Student: What surface does this nanobody cover on its target, a cyclophilin TM1367-like domain-containing protein from Nitrososphaerota?

The target sequence is: MRKAVSLEFSELHEKVIIELDDSQSPKTVRAIINNLPIKVTVNRWGDELYTDETPVKAGEENAKSVVSLLDVAYWPEGSALCFFYGLTPISKQGKILPYSPVNIIGRIMSKPTANIQEFLKSVEKTHVSNKVPVTLSQL

The starting nanobody is: QVQLQESGGGLVQAGGSLRLSCAASGNIKSLRIMGWYRQAPGKEREFVAAINRGGSAHYADSVKGRFTISRDNAKNTVYLQMNSLKPEDTAVYYCASIFVNYWGQGTQVTVSS

Backbone model:
């Protein structure tokens, strides 16, 4: 099953379309859908965006230690959503490494209006605490 | 509320060692992943090292093999052992809960040549 959802960055006036895909982590994807809308904040870690703890509780489900560009994942250790726009601070030899294994739940399907690096910097600079409010919701 | 307090910074000659400490207090149950960032003058804050409660650690490439992060969960304290220090390691070092966004006030490390 594939389902389009939106990730809205209200303070940045940006809206990103994500396609949820249950092929790798069906239980995790179902738990995410059952909790929509999810209102959290995001922060930056290298070229990854990650959320604060979500209400979604899931263990590892076919979890990966290497991810692909534009993957969206659920991170069990932090109960958080992760959006991989590029390399993380622990990445090596062009491989995108999450902090610890993650459940792949979908892909980013749209571009922000700014280029990727400007977008990532705007997330980092917008909030005093580097916490940018976002809402993940059904379309 | 969480408070993070760094200590152990100072002046050291190149090739020397320092050990930083970060004591955590308050609602520490939320502190699963702790670590260190650093910021040199005129540069952006950069990731140094992180460790989870089980002792699994990650390092930035620039410090791997020279720095060791460790953790004493009973004392709610995280340590950064910095060996083979170089002038480019000069920075303010911040303890952080890496993914919950609590920060210490920083401790200065200065490495002279």
């Amino acid at each position: 099953m594939r389902k389009a959802v939106s990730l809205e960055f209200s303070e940045l006036h940006e809206k990103v379309i994500i396609e949820l895909d249950d092929s790798q982590s069906p239980k995790t994807v179902r738990a995410i859908i059952n909790n929509l809308p999810i209102k959290v904040t995001v922060n930056r870690w290298g070229d990854e965006l990650y959320t604060d703890e979500t209400p979604v509780k899931a263990g590892e489900e076919n979890a990966k230690s290497v991810v692909s560009l534009l993957d969206v994942a659920y991170w069990p250790e932090g109960s958080a959503l992760c959006f991989f726009y590029g390399l993380t601070p622990i990445s090596k030899q062009g491989k995108i490494l999450p902090y610890s294994p993650v459940n792949i739940i979908g892909r980013i399907m749209s571009k922000p209006t700014a280029n990727i690096q400007e977008f990532l910097k705007s997330v980092e600079k917008t909030h005093v605490s580097n916490k940018v409010p976002v809402t993940l919701s059904q379309l | 509320q969480v408070q993070l307090q760094e200590s152990g910074g100072g002046l050291v000659q190149a090739g020397g060692s320092l050990r930083l400490s970060c004591a955590a207090s308050g609602n520490i149950k939320s502190l699963r992943i702790m670590g260190w960032y650093r910021q040199a003058p005129g540069k952006e804050r950069e990731f140094v090292a992180a460790i989870n409660r089980g002792g699994s650690a990650h390092y930035a490439d620039s410090v791997k093999g020279r720095f060791t992060i460790s953790r004493d969960n009973a004392k709610n304290t995280v340590y950064l052992q910095m060996n083979s220090l170089k002038p480019e390691d000069t920075a303010v070092y911040y303890c952080a809960s890496i993914f919950v966004n609590y920060w210490g006030q920083g401790t200065q490390v200065t490495v002279s040549s």

Tutor: It covers an aromatic patch formed by the target's W45, Y50, W75 and Y99, bordered by P89, I90 and E77. Numbering is sequential along each chain, with no antibody scheme. All structures and binding effects here are computed, not measured.

Student: What does H58F/F99A/N101S do to the nanobody?

Tutor: H58 in CDR2 rests on target I90 and Y99, hydrogen-bonding to the latter's backbone. In CDR3, F99 contacts the whole aromatic patch, while N101 grazes target N43, N130 and K131. Predicted binding is much weaker, with no reliable pose. Losing both a hydrogen-bonding side chain and a central ring may explain it.

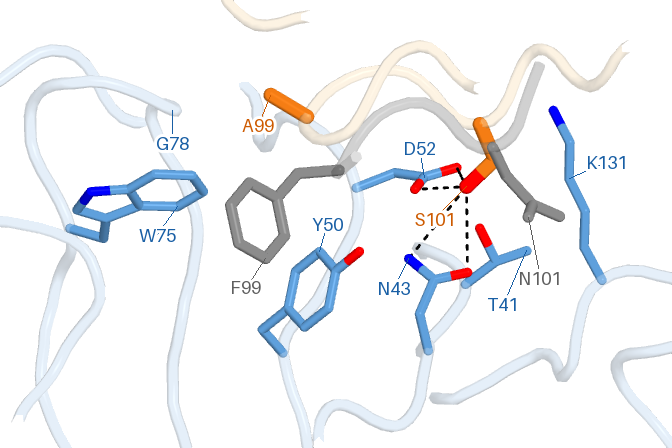
F99A and N101S near target Y50, W75 and N43, with old side chains gray, new ones orange and target residues blue. Throughout, dashed lines are the polar contacts of just the one model drawn; the discussion ignores those that don't recur across predictions.

Student: And S56E/F99K/V100I, from the same start?

Tutor: Besides the central F99, this changes CDR2's S56, which brushes target Y99, and CDR3's V100, which has no stable partner. The design ranks worse. Its pose is uncertain, so contacts cannot identify the cause.

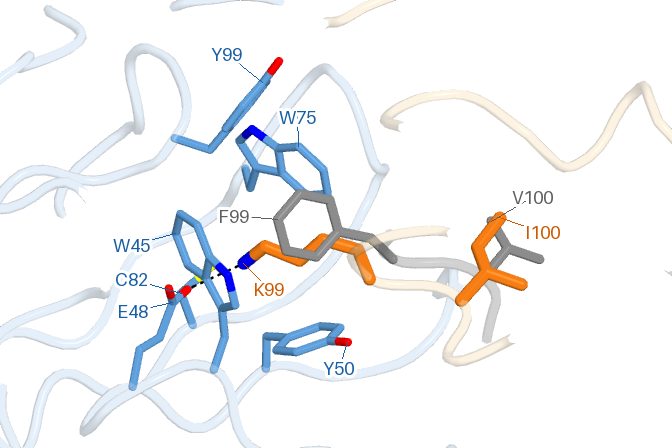
F99K and V100I near target W45, E48, Y50 and W75.

Student: What about F99K/V100P/N101W?

Tutor: Of these CDR3 neighbours, only F99 has substantial contacts. The combination is predicted to diminish binding. K99 forms a salt bridge with target E48, and W101 lies against target N43, W45 and Y50. However, binder I33, F47 and A50 each lose a contact, which may outweigh the gains.

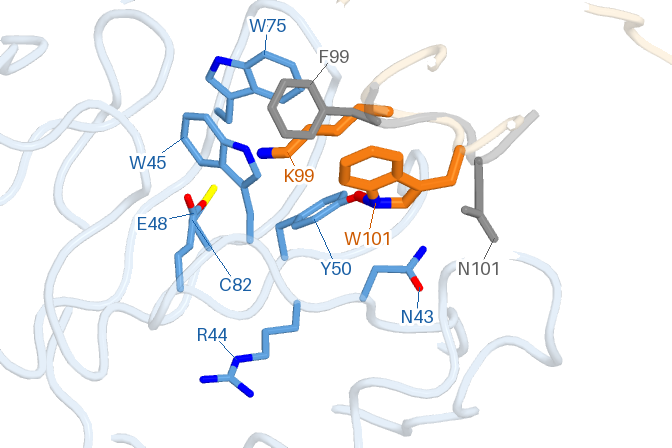
F99K and N101W near target N43, W45, E48 and Y50.

Student: How does A50P/N52F/F99W fare?

Tutor: In CDR2, A50 touches target Y99 and N52 hydrogen-bonds to target E77, while F99 fills the aromatic patch. The substitutions are predicted to be highly deleterious, leaving no dependable pose. Proline may distort the strand, and phenylalanine cannot replace the amide's hydrogen bond.

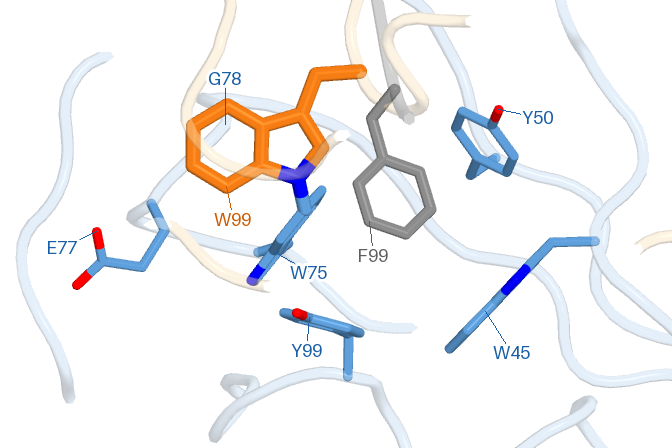
F99W near target W45, Y50, W75 and Y99.

Student: What happens with H58V/N101W?

Tutor: H58 holds target I90 and Y99, whereas N101 sits at the fringe. This design ranks far worse and has no settled placement. Valine is shorter than histidine and lacks a polar side chain, a plausible but unisolated cause.

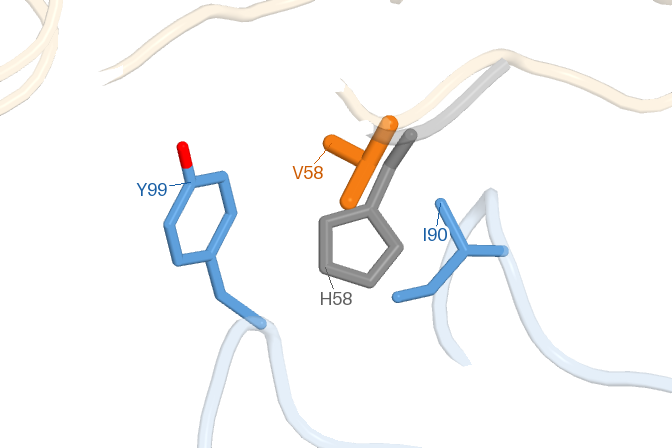
H58V beside target I90 and Y99.

Student: And N52I/F99D?

Tutor: These replace the partner of target E77 and the ring in the aromatic patch. They are predicted to be severely damaging, and no trustworthy pose emerges. Isoleucine's side chain cannot hydrogen-bond, and aspartate probably suits a hydrophobic site near target E48 poorly.

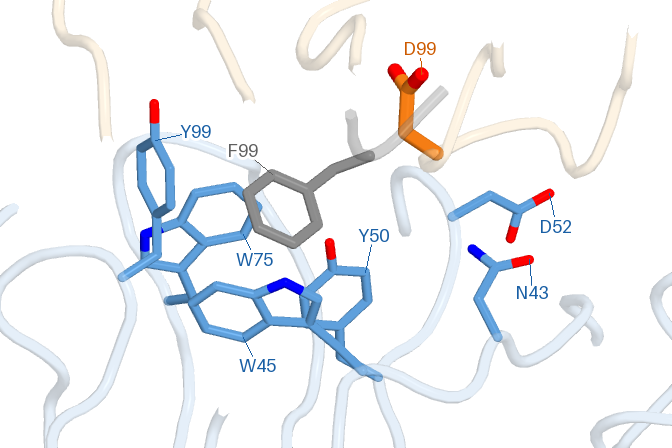
F99D near target W45, Y50, W75 and Y99.

Student: What does S30F/I98G/N101W give?

Tutor: S30 in CDR1 has no steady partner, I98 in CDR3 makes a backbone hydrogen bond to target Y50, and N101 is peripheral. Predicted binding is much stronger, and this becomes the incumbent. The pose shifts: W101 spreads across target T41, V42, N43, Y50, T51, D52 and H127, and V100's backbone bonds to target N43 and Y50. G98 only skims the target and F30 makes no steady contact. Glycine may let the loop seat the tryptophan, which did not rescue earlier designs, but no substitution is tested alone.

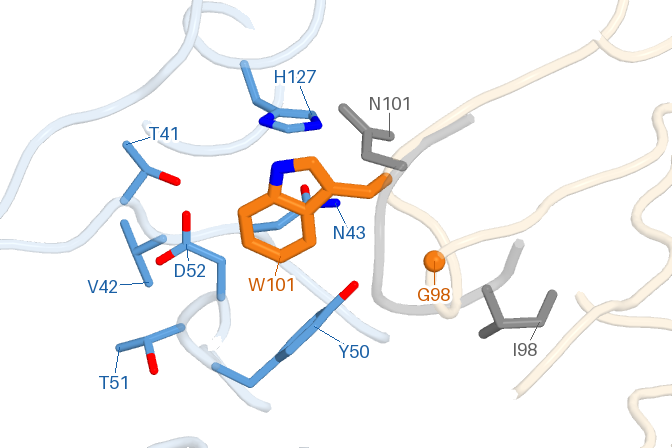
N101W and I98G near target T41, N43, Y50, D52 and H127.

Student: On that incumbent, what about K29N/I33S?

Tutor: Both are in CDR1. K29 forms a salt bridge with target E53, and I33 nestles against target W75, E77 and Y99. The pair is predicted to diminish binding sharply, with the pose unresolved. Removing a charge pair and a hydrophobic contact together is the likely reason.

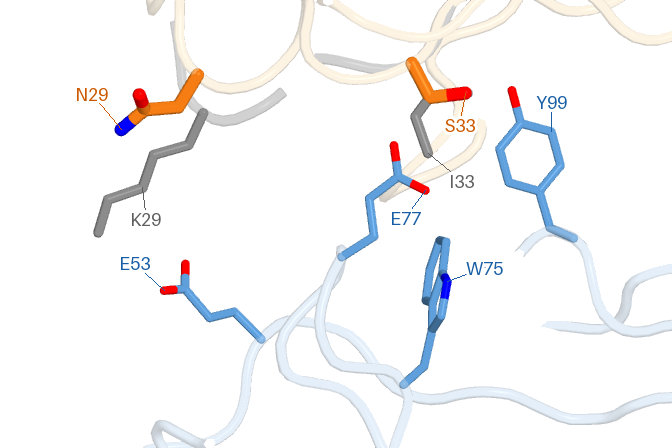
I33S and K29N, laid onto the earlier design's pose, near target E53, W75, E77 and Y99.

Student: And R32A/G98E/V100I?

Tutor: R32 in CDR1 grazes target E77 and G98 skims target Y50. V100, besides its backbone bonds, leans on target W45 and Y50. The design ranks far worse and lacks a credible pose. Larger side chains might crowd this part of CDR3.

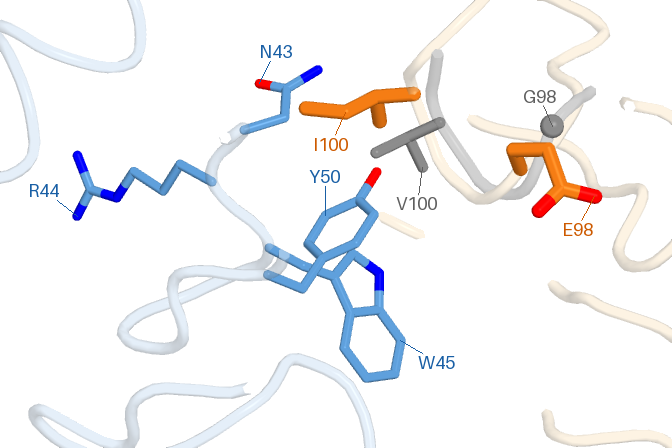
V100I and G98E near target N43, R44, W45 and Y50.

Student: How about F99Y/W101R?

Tutor: F99 occupies the aromatic patch, and W101 covers the surface from target T41 to H127. The change is predicted to be strongly deleterious. Tyrosine keeps phenylalanine's contacts. Arginine bonds to target T41 and pairs with D52, but covers much less and approaches the like-charged K131. V100 also loses its bond to target N43. I infer that a salt bridge cannot replace the broad indole ring here.

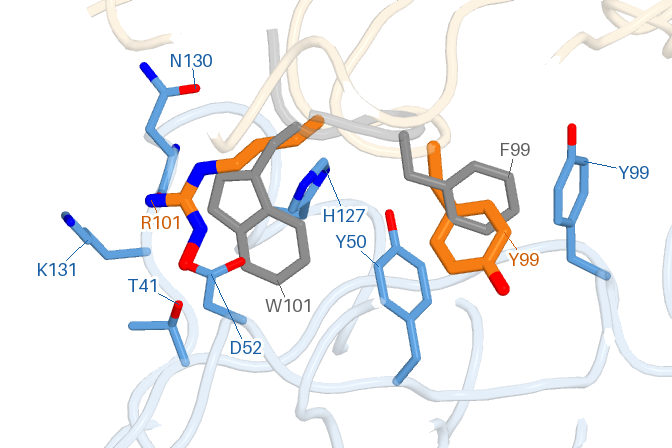
W101R and F99Y near target T41, Y50, D52 and K131.

Student: What comes of I33T/V100P?

Tutor: I33 sits against target W75, E77 and Y99, and V100 bonds through its backbone to target N43 and Y50. Predicted binding is far weaker, without a reliable pose. Threonine offers less hydrophobic surface and proline has no backbone NH to donate, so either could contribute.

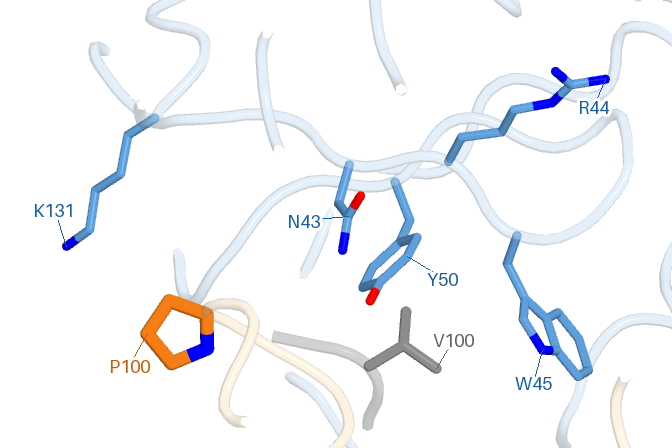
V100P, laid onto the earlier design's pose, near target N43, W45 and Y50.

Student: And R32N/F99P/W101N?

Tutor: R32 only brushes target E77, while both CDR3 rings make broad contacts. This is predicted to be very damaging. N32 remains marginal, P99 keeps only target Y50 and W75, and N101 merely hydrogen-bonds to target H127. Lost CDR3 packing probably dominates.

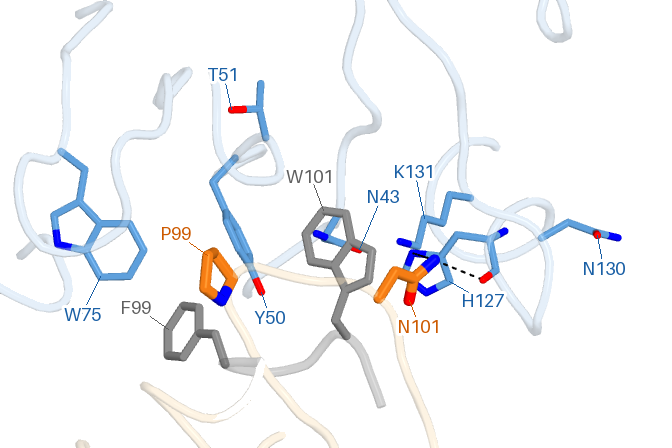
W101N and F99P near target N43, Y50, W75 and H127.

Student: What does I33W/V100I do?

Tutor: I33 abuts target W75, E77 and Y99, and V100 abuts target W45 and Y50. The design ranks much worse, with no convincing placement. Both replacements are larger, so crowding is possible, though unconfirmed.

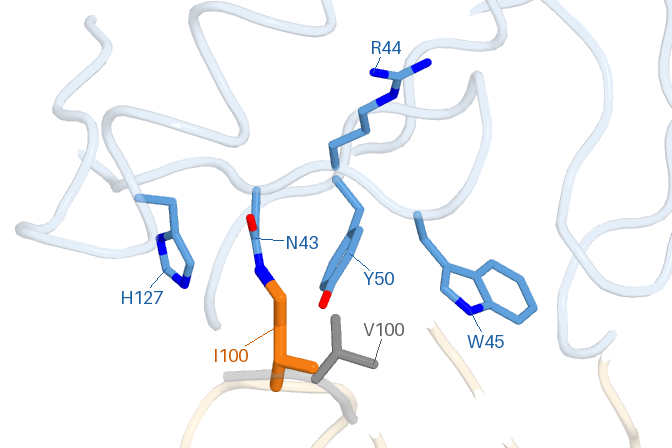
V100I near target N43, W45 and Y50.

Student: What about R32N/S56L?

Tutor: R32 and S56 make only glancing contact with target E77 and Y99, respectively. The pair is predicted to boost binding greatly and becomes the incumbent. N32 hydrogen-bonds to target E77, while binder I51, N52 and L56 gain backbone hydrogen bonds with target Y99. CDR2 appears to settle more closely, though R32N's earlier appearance cannot tell us which substitution matters.

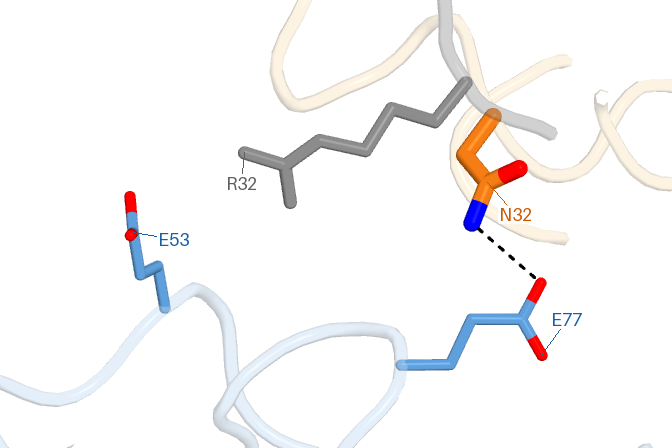
R32N near target E53 and E77.

Student: And I51V/F99K on that incumbent?

Tutor: I51 in CDR2 makes a backbone bond to target Y99, and F99 lies in the aromatic patch. The change is predicted to be advantageous and is kept. V51 preserves the backbone bond. K99 packs against target W45, Y50 and W75 and forms a salt bridge with E48, while binder L56 now touches target S100. Lysine's hydrocarbon stem probably stands in for the ring as its tip reaches the acid. F99K appeared in worse-ranking designs earlier, so its context seems to matter.

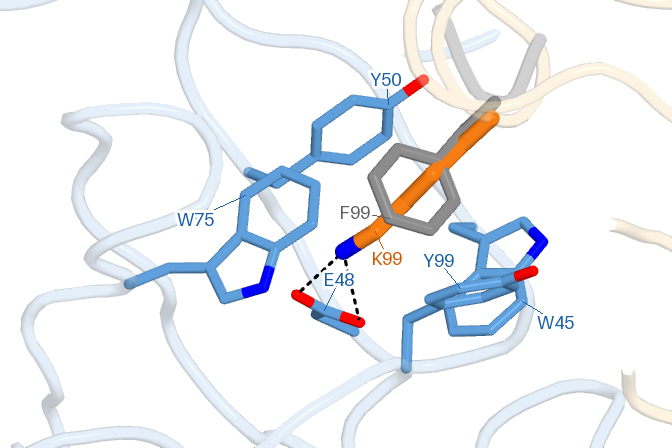
F99K near target W45, E48, Y50 and W75.

Student: Which design is best overall?

Tutor: This one, carrying S30F/R32N/I51V/S56L/I98G/F99K/N101W. It ranks far better than the start, and its interface is predicted with confidence.

Its sequence is: QVQLQESGGGLVQAGGSLRLSCAASGNIKFLNIMGWYRQAPGKEREFVAAVNRGGLAHYADSVKGRFTISRDNAKNTVYLQMNSLKPEDTAVYYCASGKVWYWGQGTQVTVSS

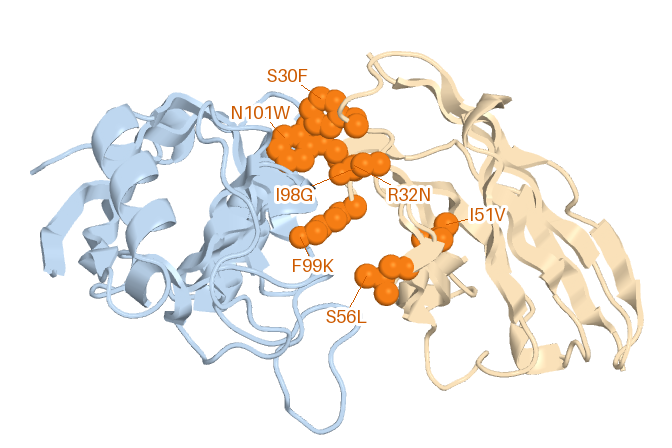
The final complex, with the target pale blue, the binder pale orange and side chains that differ from the start as orange spheres.

Student: So what does this target want from a binder?

Tutor: The predictions favor a CDR3 with glycine at 98, valine at 100 bonding through its backbone to target N43 and Y50, and tryptophan at 101 reaching from target T41 to H127. Position 99 suits phenylalanine or, in the improved setting, a lysine that crosses the aromatic patch to target E48.

Around target Y99 and E77, they favor a medium-sized hydrophobic I33, a small A50, hydrogen-bonding N52 and H58, and the N32/L56 pairing. At the edges, binder K29 and D61 complement target E53 and K92.

They disfavor designs that resize I33, replace N52 or H58 with nonpolar residues, put alanine, aspartate or proline at 99, put proline or isoleucine at 100, or give up the seated W101. Every substitution came with others, so these preferences are inferred from combinations.